# Designing a minibinder against Ferredoxin-2

The target is Ferredoxin-2 from unclassified Bacillota.

Target sequence: MILAGDPEAPVLVRREWCKGCGICIAMCPKKVLEAEPDGKALVARPEDCIKCEMCEIMCPDFAVRVVAKKAAAPAQGREAVHDGK

Starting binder: SSDDNAAFRAAVGKVLIKLKKKVLKKYPGEDDVLADFMKTSKKTYFRVKKETGGDIKAARKIVKKEITAKFLN

This is the structural model for those sequences.
């Protein structure tokens, strides 16, 4: 799947819902998001995300989603896996 | 409704953006402080939304007071 930005990015933007208000961009502590020429949010530096989720929380149009793929050890009871490589 | 939630998010978000700028100015390059600010802001946002029932004026006052007290005093 090809999305705006890295498909493994911890943050995704649904452009068709985004209205370009700039709140997520201004709120991000690591400048992960930038405005495209039309004002809509683009995930520019996904590797800098600290997964604070404020961009998702503050988006009035629900266009931004944080997908926590590298969280601290979350609940591990879902699957009994050994810490193997 | 969804419109009320959008206005609430935008209004409180603008307060938090102003506070974030002040925190960055007071603590330049302090990643742990900024991360704590973001975590604290998230917790405060949801608690205040619940306590104020979405009242924007009340929420802005509380968020500004509490975040200022923790990070800027």
């Amino acid at each position: 799947m090809i999305l705006a930005g890295d498909p493994e990015a911890p943050v995704l933007v649904r452009r068709e819902w985004c209205k370009g208000c700039g709140i997520c961009i201004a709120m991000c502590p690591k400048k992960v998001l930038e405005a495209e020429p039309d004002g809509k949010a683009l995930v520019a530096r996904p590797e800098d995300c600290i997964k604070c989720e404020m961009c998702e929380i503050m988006c009035p149009d629900f266009a931004v989603r944080v997908v926590a793929k590298k969280a601290a050890a979350p609940a591990q009871g879902r699957e009994a896996v050994h810490d193997g490589k | 409704s969804s419109d009320d939630n959008a206005a609430f998010r935008a209004a409180v978000g603008k307060v938090l953006i102003k506070l974030k700028k002040k925190v960055l100015k007071k603590y330049p390059g302090e990643d742990d402080v900024l991360a704590d600010f973001m975590k604290t802001s998230k917790k405060t946002y949801f608690r205040v939304k619940k306590e104020t029932g979405g009242d924007i004026k009340a929420a802005r006052k509380i968020v500004k007071k509490e975040i200022t007290a923790k990070f800027l005093n």

All structures here are predicted, and every binding outcome is computed from their interfaces rather than measured.

## Around the target's Glu53 and Pro29

The first mutant has asparagine in place of Ala6 and histidine in place of Lys42. Binder Ala6 rests on target Pro60, while Lys42 forms a salt bridge with target Glu53 and lies against Met54 and Ile57. The pair is predicted to bind far more weakly, leaving the starting design as the incumbent, the best so far. No reliable pose emerges. Histidine, short and mostly uncharged, probably cannot keep the bridge, though either swap could be responsible.

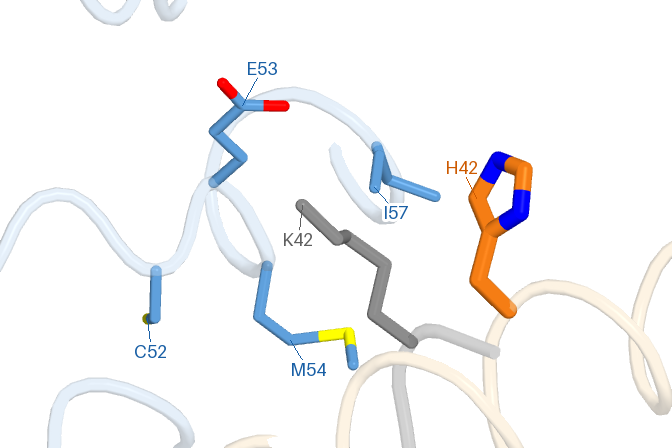
Histidine (orange) in place of binder Lys42 (gray), with target Cys52, Glu53, Met54 and Ile57 in blue. These views use one predicted model apiece and draw its polar contacts as dashes; only those that persist from model to model count as bonds in the text.

Next come lysine in place of Leu34, which leans on target Pro29, and arginine in place of Lys42, the partner of target Glu53. Computed binding goes down sharply, and the binder cannot be placed with confidence. Arginine keeps the positive charge, so the cause may be its different shape, or the new lysine's charge beside a nonpolar proline ring.

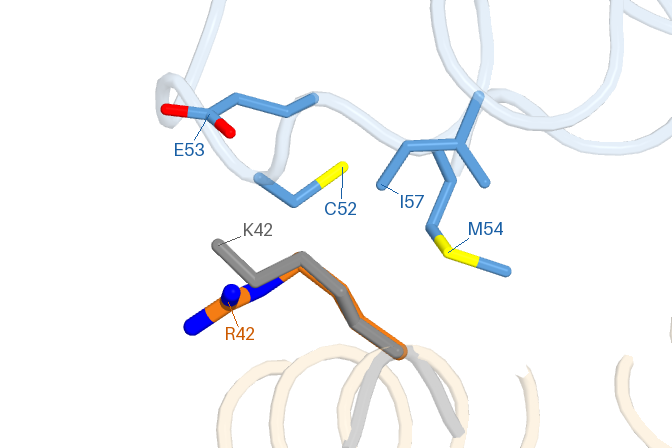
Arginine in place of binder Lys42, overlaid on the earlier pose, with target Cys52, Glu53, Met54 and Ile57.

## The first helix and the target's methionines

Phenylalanine in place of Leu16 is paired with methionine in place of Lys70. Leu16 touches target Met27, whereas Lys70, on the binder's third helix, has no lasting contact. This mutant is predicted to bind more tightly and becomes the incumbent. Phe16 reaches target Met54 and Met58 as well as Met27, and binder Ser41 takes over from Lys42 against Met54. Met70 stays off the interface. Aromatic rings fit well among flexible methionine side chains, making Phe16 a plausible cause, but neither swap is tested alone.

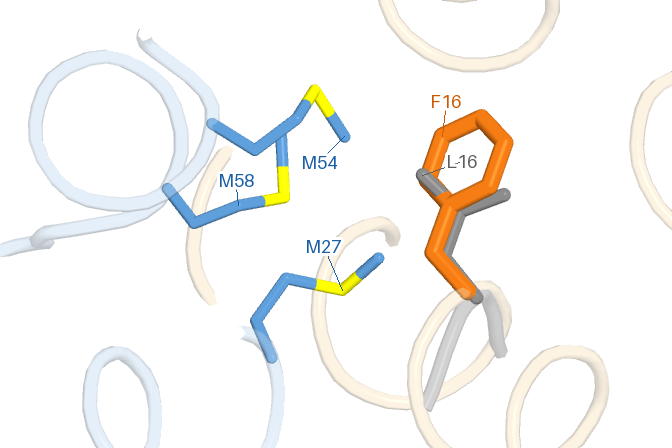
Phenylalanine in place of binder Leu16, the old binder overlaid on the new pose, with target Met27, Met54 and Met58.

Methionine in place of Val12 alters a first-helix residue that only grazes target Met58. The result is a predicted gain, and the swap is carried forward. Met12 also just grazes Met58, while binder Arg9 adds packing against target Cys59 and Ser41 slips off target Met54. These contacts do not explain the gain, though methionine generally suits a helix better than valine.

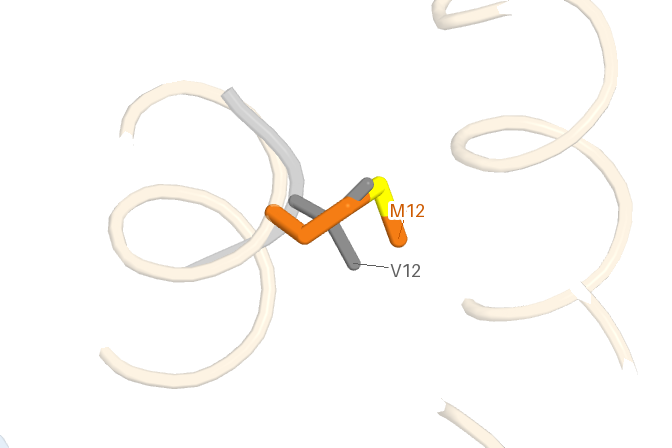
Methionine in place of binder Val12, with no target residue near enough to draw.

Another mutant puts leucine in place of Arg9 and tyrosine in place of Phe16. Arg9 hydrogen-bonds to the backbone of target Glu56, Ile57 and Cys59, and also touches Met58, Pro60 and Phe62. Phe16 sits among the target's methionines. A much weaker binder is expected, and no dependable pose is found. Leucine's side chain cannot donate hydrogen bonds, and tyrosine may bury a hydroxyl in nonpolar surroundings; either could account for the loss.

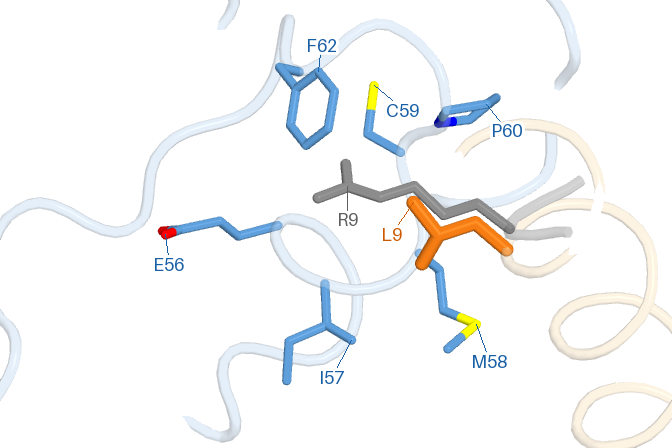
Leucine in place of binder Arg9, with target Glu56 through Pro60 and Phe62.

## The second helix and the loop before it

Alanine in place of Met38 shortens a side chain that spans target Met27, Pro29, Cys52 and Met54. The swap is predicted to be strongly deleterious. Ala38 reaches only Cys52, probably leaving a hollow in the interface. Binder Asp31 gains a salt bridge to target Lys30 and Ser41 returns to target Met54, without making up the difference.

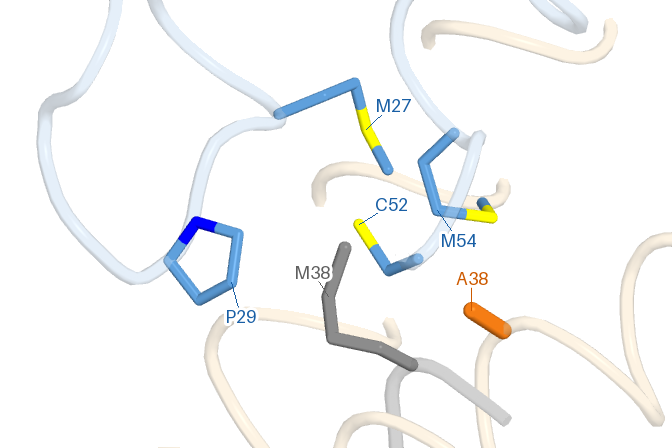
Alanine in place of binder Met38, with target Met27, Pro29, Cys52 and Met54.

In the binder's loop, histidine in place of Tyr27 changes a residue with no persistent hold on the target. Computed binding stays about level, so the incumbent is retained. His27 is equally uninvolved, which likely explains the tolerance, although binder Ser41 settles against target Met54.

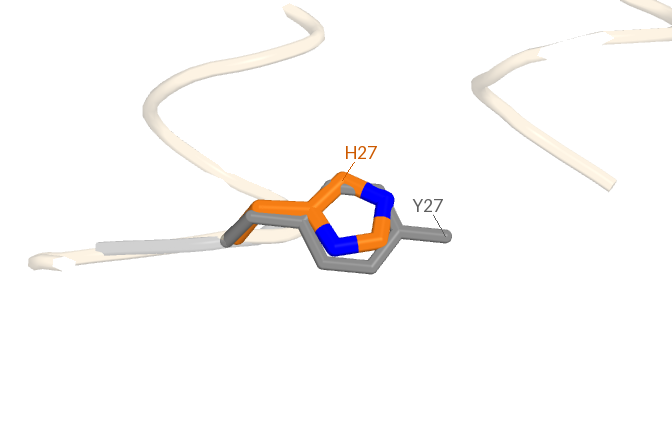
Histidine in place of binder Tyr27, the old binder overlaid on the new pose, with no target residue in drawing range.

Glutamate in place of Ala7 accompanies alanine in place of Ser41. Ala7 has no regular partner on the target, and Ser41 merely brushes target Met54 in the incumbent. Together they are predicted to be neutral and are not kept. Glu7 stays free and Ala41 brushes the same methionine, suggesting that the serine hydroxyl contributes little.

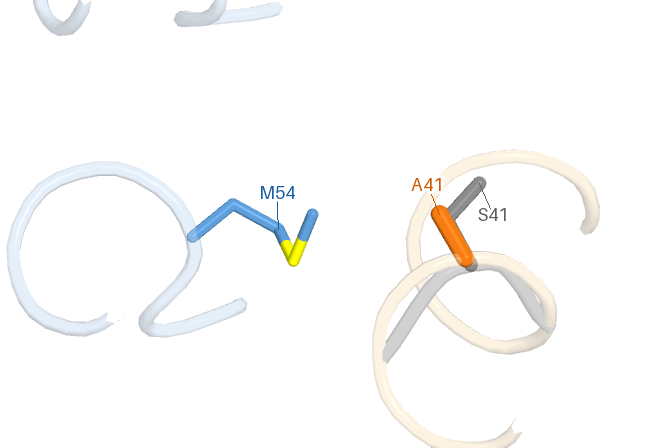
Alanine in place of binder Ser41, beside target Met54.

Leucine in place of Met38 revisits the residue covering target Met27, Pro29, Cys52 and Met54. The mutant is predicted to bind about as tightly as the incumbent, which stays. Leu38 holds only Cys52. Binder Lys20 loses its hydrogen bond to target Cys28, Phe37 leaves target Met27, and Ser41 meets target Met54. The contacts do not explain why leucine fares better than alanine, but its greater nonpolar bulk may fill the space adequately.

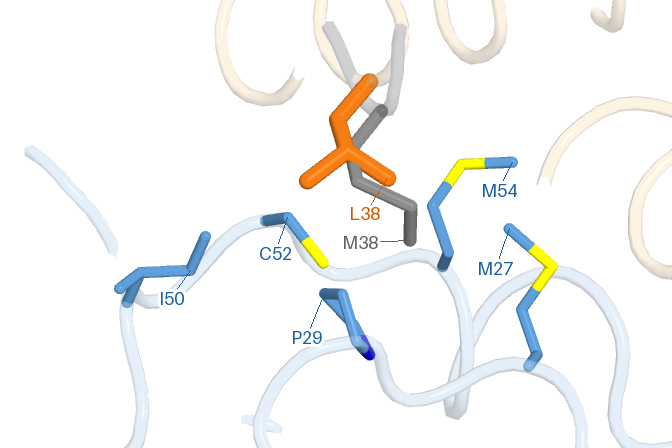
Leucine in place of binder Met38, with target Met27, Pro29, Ile50, Cys52 and Met54.

Isoleucine in place of Ala6 comes with methionine in place of Lys42. Ala6 sits on target Pro60, and Lys42 pairs with target Glu53 while touching Ile57. The predicted loss is large, with no trustworthy pose. Methionine cannot form the salt bridge, and isoleucine may crowd Pro60. Each mutant lacking Lys42 fares badly, which suggests that it matters, yet each also carries another swap.

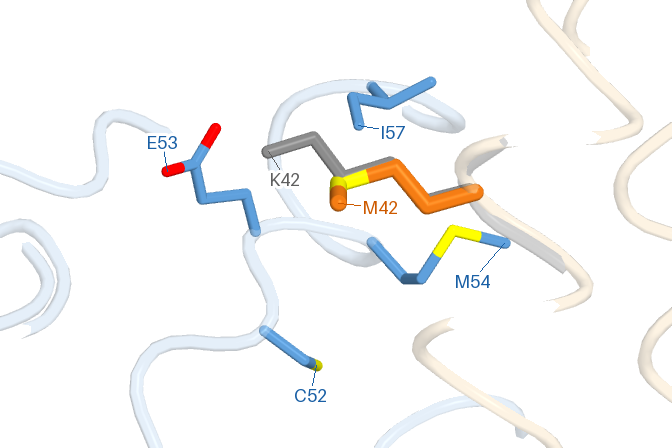
Methionine in place of binder Lys42, overlaid on the earlier pose, with target Cys52, Glu53, Met54 and Ile57.

## The target's Ala26 to Lys30 and the binder's periphery

Leucine in place of Met12 and glutamate in place of Asp31 change residues that lightly touch target Met58 and Lys30, respectively. Predicted binding hardly moves, and neither swap is adopted. Leu12 remains marginal, while Glu31 forms a salt bridge with Lys30. A charge pair at the rim may add little because water competes for both partners.

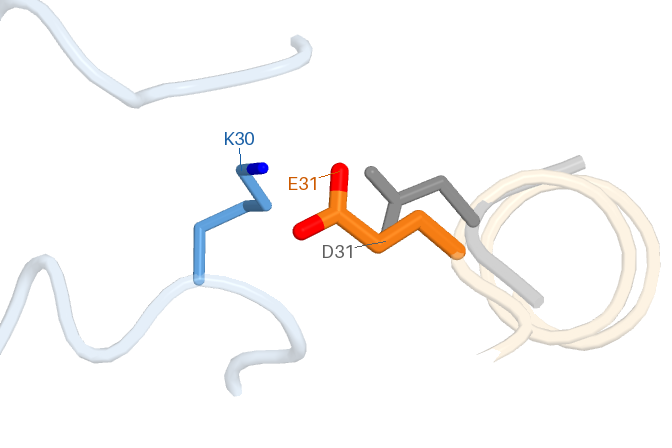
Glutamate in place of binder Asp31, beside target Lys30.

Aspartate in place of Lys20 reverses the charge of a first-helix residue that hydrogen-bonds to the backbone of target Ala26 and Cys28 and lies along Met27. Computed binding falls steeply. Asp20 still touches Met27 but makes neither bond, and its negative charge is probably unwelcome near backbone carbonyl oxygens. Elsewhere, binder Leu24 and Asp31 engage target Pro29 and Lys30, while binder Arg9 and Phe37 lose packing against target Cys59 and Met27.

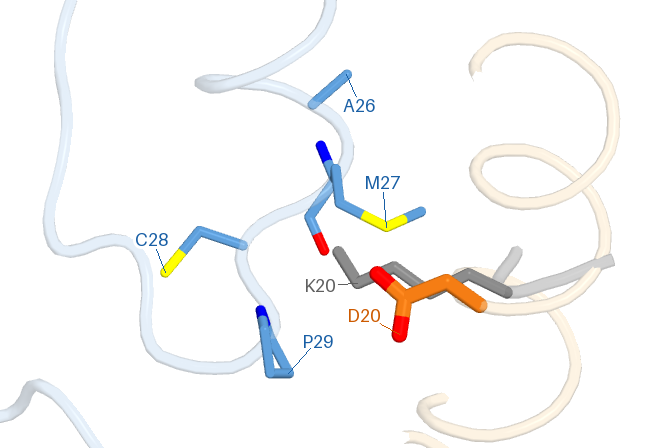
Aspartate in place of binder Lys20, with target Ala26, Met27, Cys28 and Pro29.

With leucine in place of Phe46, the second helix gives up a ring that rests on target Ile57. The swap is predicted to be neutral, and the incumbent stands. Leu46 has no stable contact, but binder Asn5, Ser41 and Lys42 gain packing against target Phe62, Met54 and Glu53, respectively. The ring seems dispensable, perhaps because other binder residues also cover Ile57.

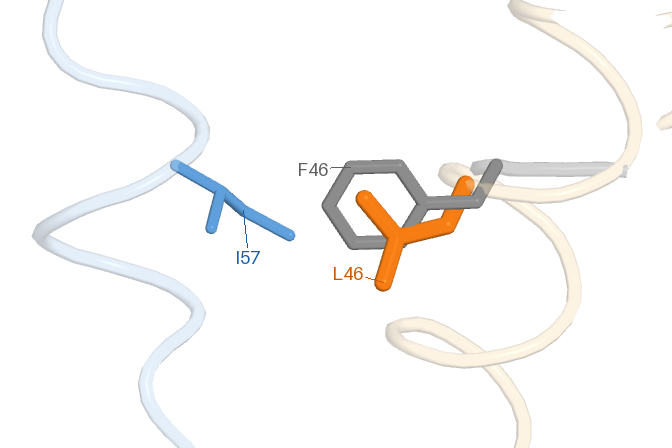
Leucine in place of binder Phe46, beside target Ile57.

Phenylalanine in place of Lys20 again changes the residue bonded to the backbone of target Ala26 and Cys28. An about equally strong binder is expected, so lysine stays. The ring lies across target Met27, Cys28 and Pro29. Binder Leu34 and Phe37 lose their contacts there, while Asp31 and Ser41 engage target Lys30 and Met54. New packing may repay the lost hydrogen bonds, something aspartate cannot offer.

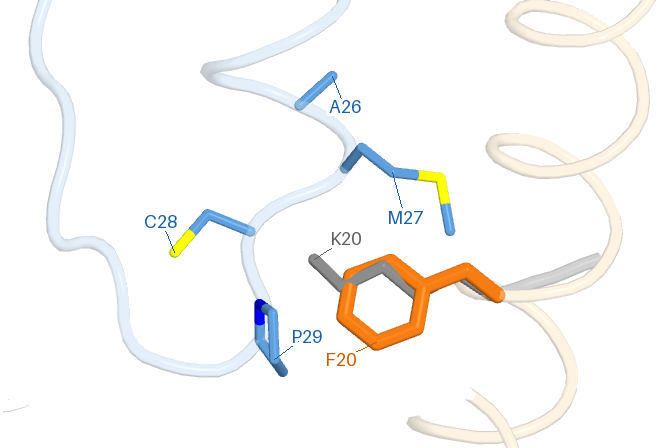
Phenylalanine in place of binder Lys20, with target Ala26, Met27, Cys28 and Pro29.

Tyrosine in place of Leu34 changes the side chain seated against target Pro29. This mutant is predicted to bind much more weakly. Tyr34 only skims the proline, and binder Phe16 and Phe37 lose target Met58 and Met27, although Asp31 and Ser41 pick up target Lys30 and Met54. The long, rigid ring probably fits poorly where a compact aliphatic group sits comfortably.

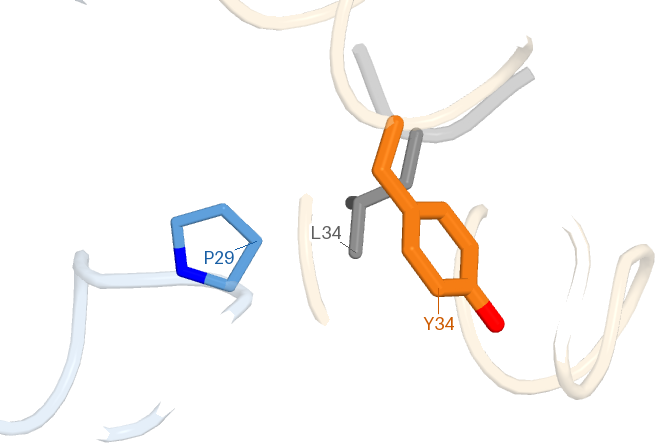
Tyrosine in place of binder Leu34, beside target Pro29.

On the third helix, lysine in place of Ala58 adds charge at a position with no sustained target contact. There is no appreciable predicted gain or loss, and the swap is set aside. Lys58 finds no partner either, consistent with this helix lying outside the interface.

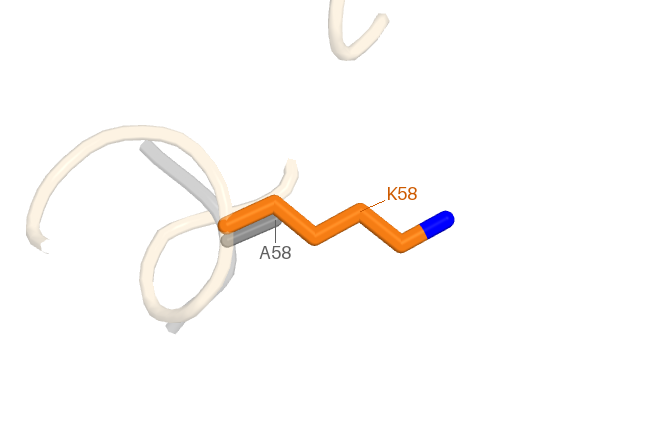
Lysine in place of binder Ala58, with no target residue close enough to show.

## Between the target's Pro29 and Cys52

Proline in place of Met38 alters the middle of the second helix, where methionine meets target Met27, Pro29, Cys52 and Met54. It is predicted to be highly deleterious, and the binder's placement becomes uncertain. Proline lacks the backbone amide hydrogen that a helix uses, so it likely distorts the helix besides removing bulk.

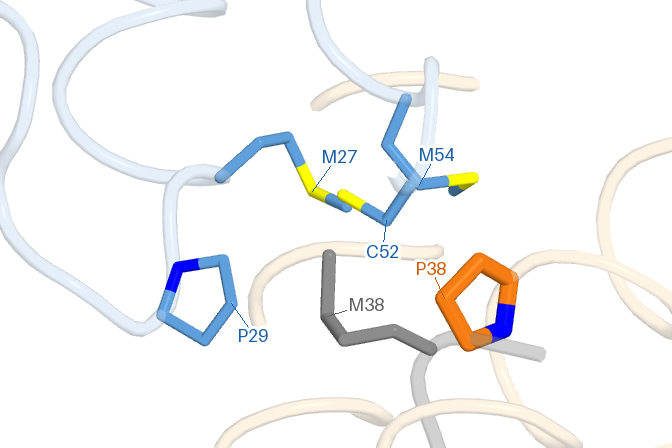
Proline in place of binder Met38, with target Met27, Pro29, Cys52 and Met54.

Glutamate in place of Leu24 is combined with isoleucine in place of Leu34. Leu24 has no consistent contact, while Leu34 rests against target Pro29. Computed binding goes up, making this the incumbent. Ile34 keeps the proline contact, Glu24 just reaches the same ring, and binder Asp31 bridges to target Lys30. Binder Phe16 and Phe37 lose target Met58 and Met27, and Lys20 loses its bond to target Cys28. Similar shifts occur in mutants that fare badly, so the contacts leave the gain unexplained, and neither swap can be credited alone.

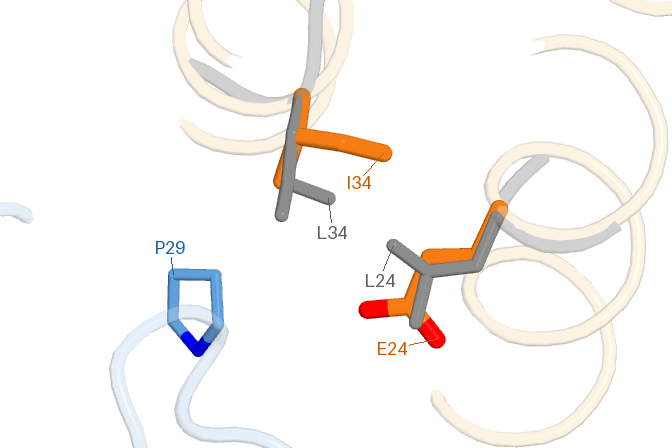
Isoleucine in place of binder Leu34 and glutamate in place of Leu24, with target Pro29.

Phenylalanine in place of Ala35 joins alanine in place of Met38. Ala35 scarcely reaches target Ile50, and Met38 still covers target Met27, Pro29, Cys52 and Met54. The mutant is expected to be a far weaker binder than the incumbent. Phe35 lies against target Ile50 and Cys52, and binder Phe16 regains target Met58, but Ala38 keeps only Cys52 and Met54, and Arg9 loses packing on target Cys59. As alanine at position 38 is costly by itself, the added ring apparently cannot replace the missing bulk.

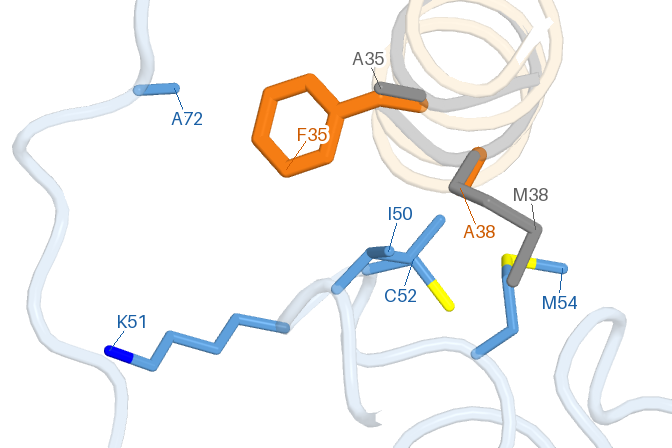
Alanine in place of binder Met38 and phenylalanine in place of Ala35, the old binder overlaid on the new pose, with target residues including Ile50, Cys52 and Met54.

## The whole interface

The best design carries Met12, Phe16, Glu24, Ile34 and Met70, and is predicted to bind far more tightly than the start, with a confidently modelled interface.

Final binder: SSDDNAAFRAAMGKVFIKLKKKVEKKYPGEDDVIADFMKTSKKTYFRVKKETGGDIKAARKIVKKEITAMFLN

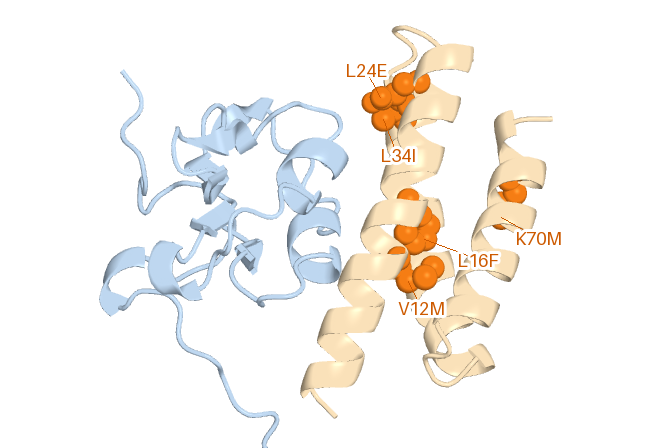
The final complex, with the target pale blue, the binder pale orange and side chains that differ from the start as orange spheres.

The predictions favor a binder whose first two helices cover the target's Met27, Pro29, Met54, Ile57 and Met58 with nonpolar side chains. Binder position 38 needs bulk, from methionine or leucine, and position 34 suits leucine or isoleucine. Phenylalanine fits at 16, though its benefit is not isolated, and methionine is preferred to valine at 12. Binder Ile17 and Tyr45 add packing but are untested.

Around this core, the predictions favor keeping binder Arg9 against the target backbone from Glu56 to Cys59, Lys42 opposite target Glu53, and a small residue at 6 beside target Pro60, all on evidence from paired swaps. Binder position 20 accepts either lysine for hydrogen bonding or phenylalanine for packing. Positions 27, 41, 46 and 58 tolerate the swaps tried, and a salt bridge to target Lys30 brings no consistent predicted gain. The clearest things to avoid are alanine or proline at 38, aspartate at 20 and tyrosine at 34.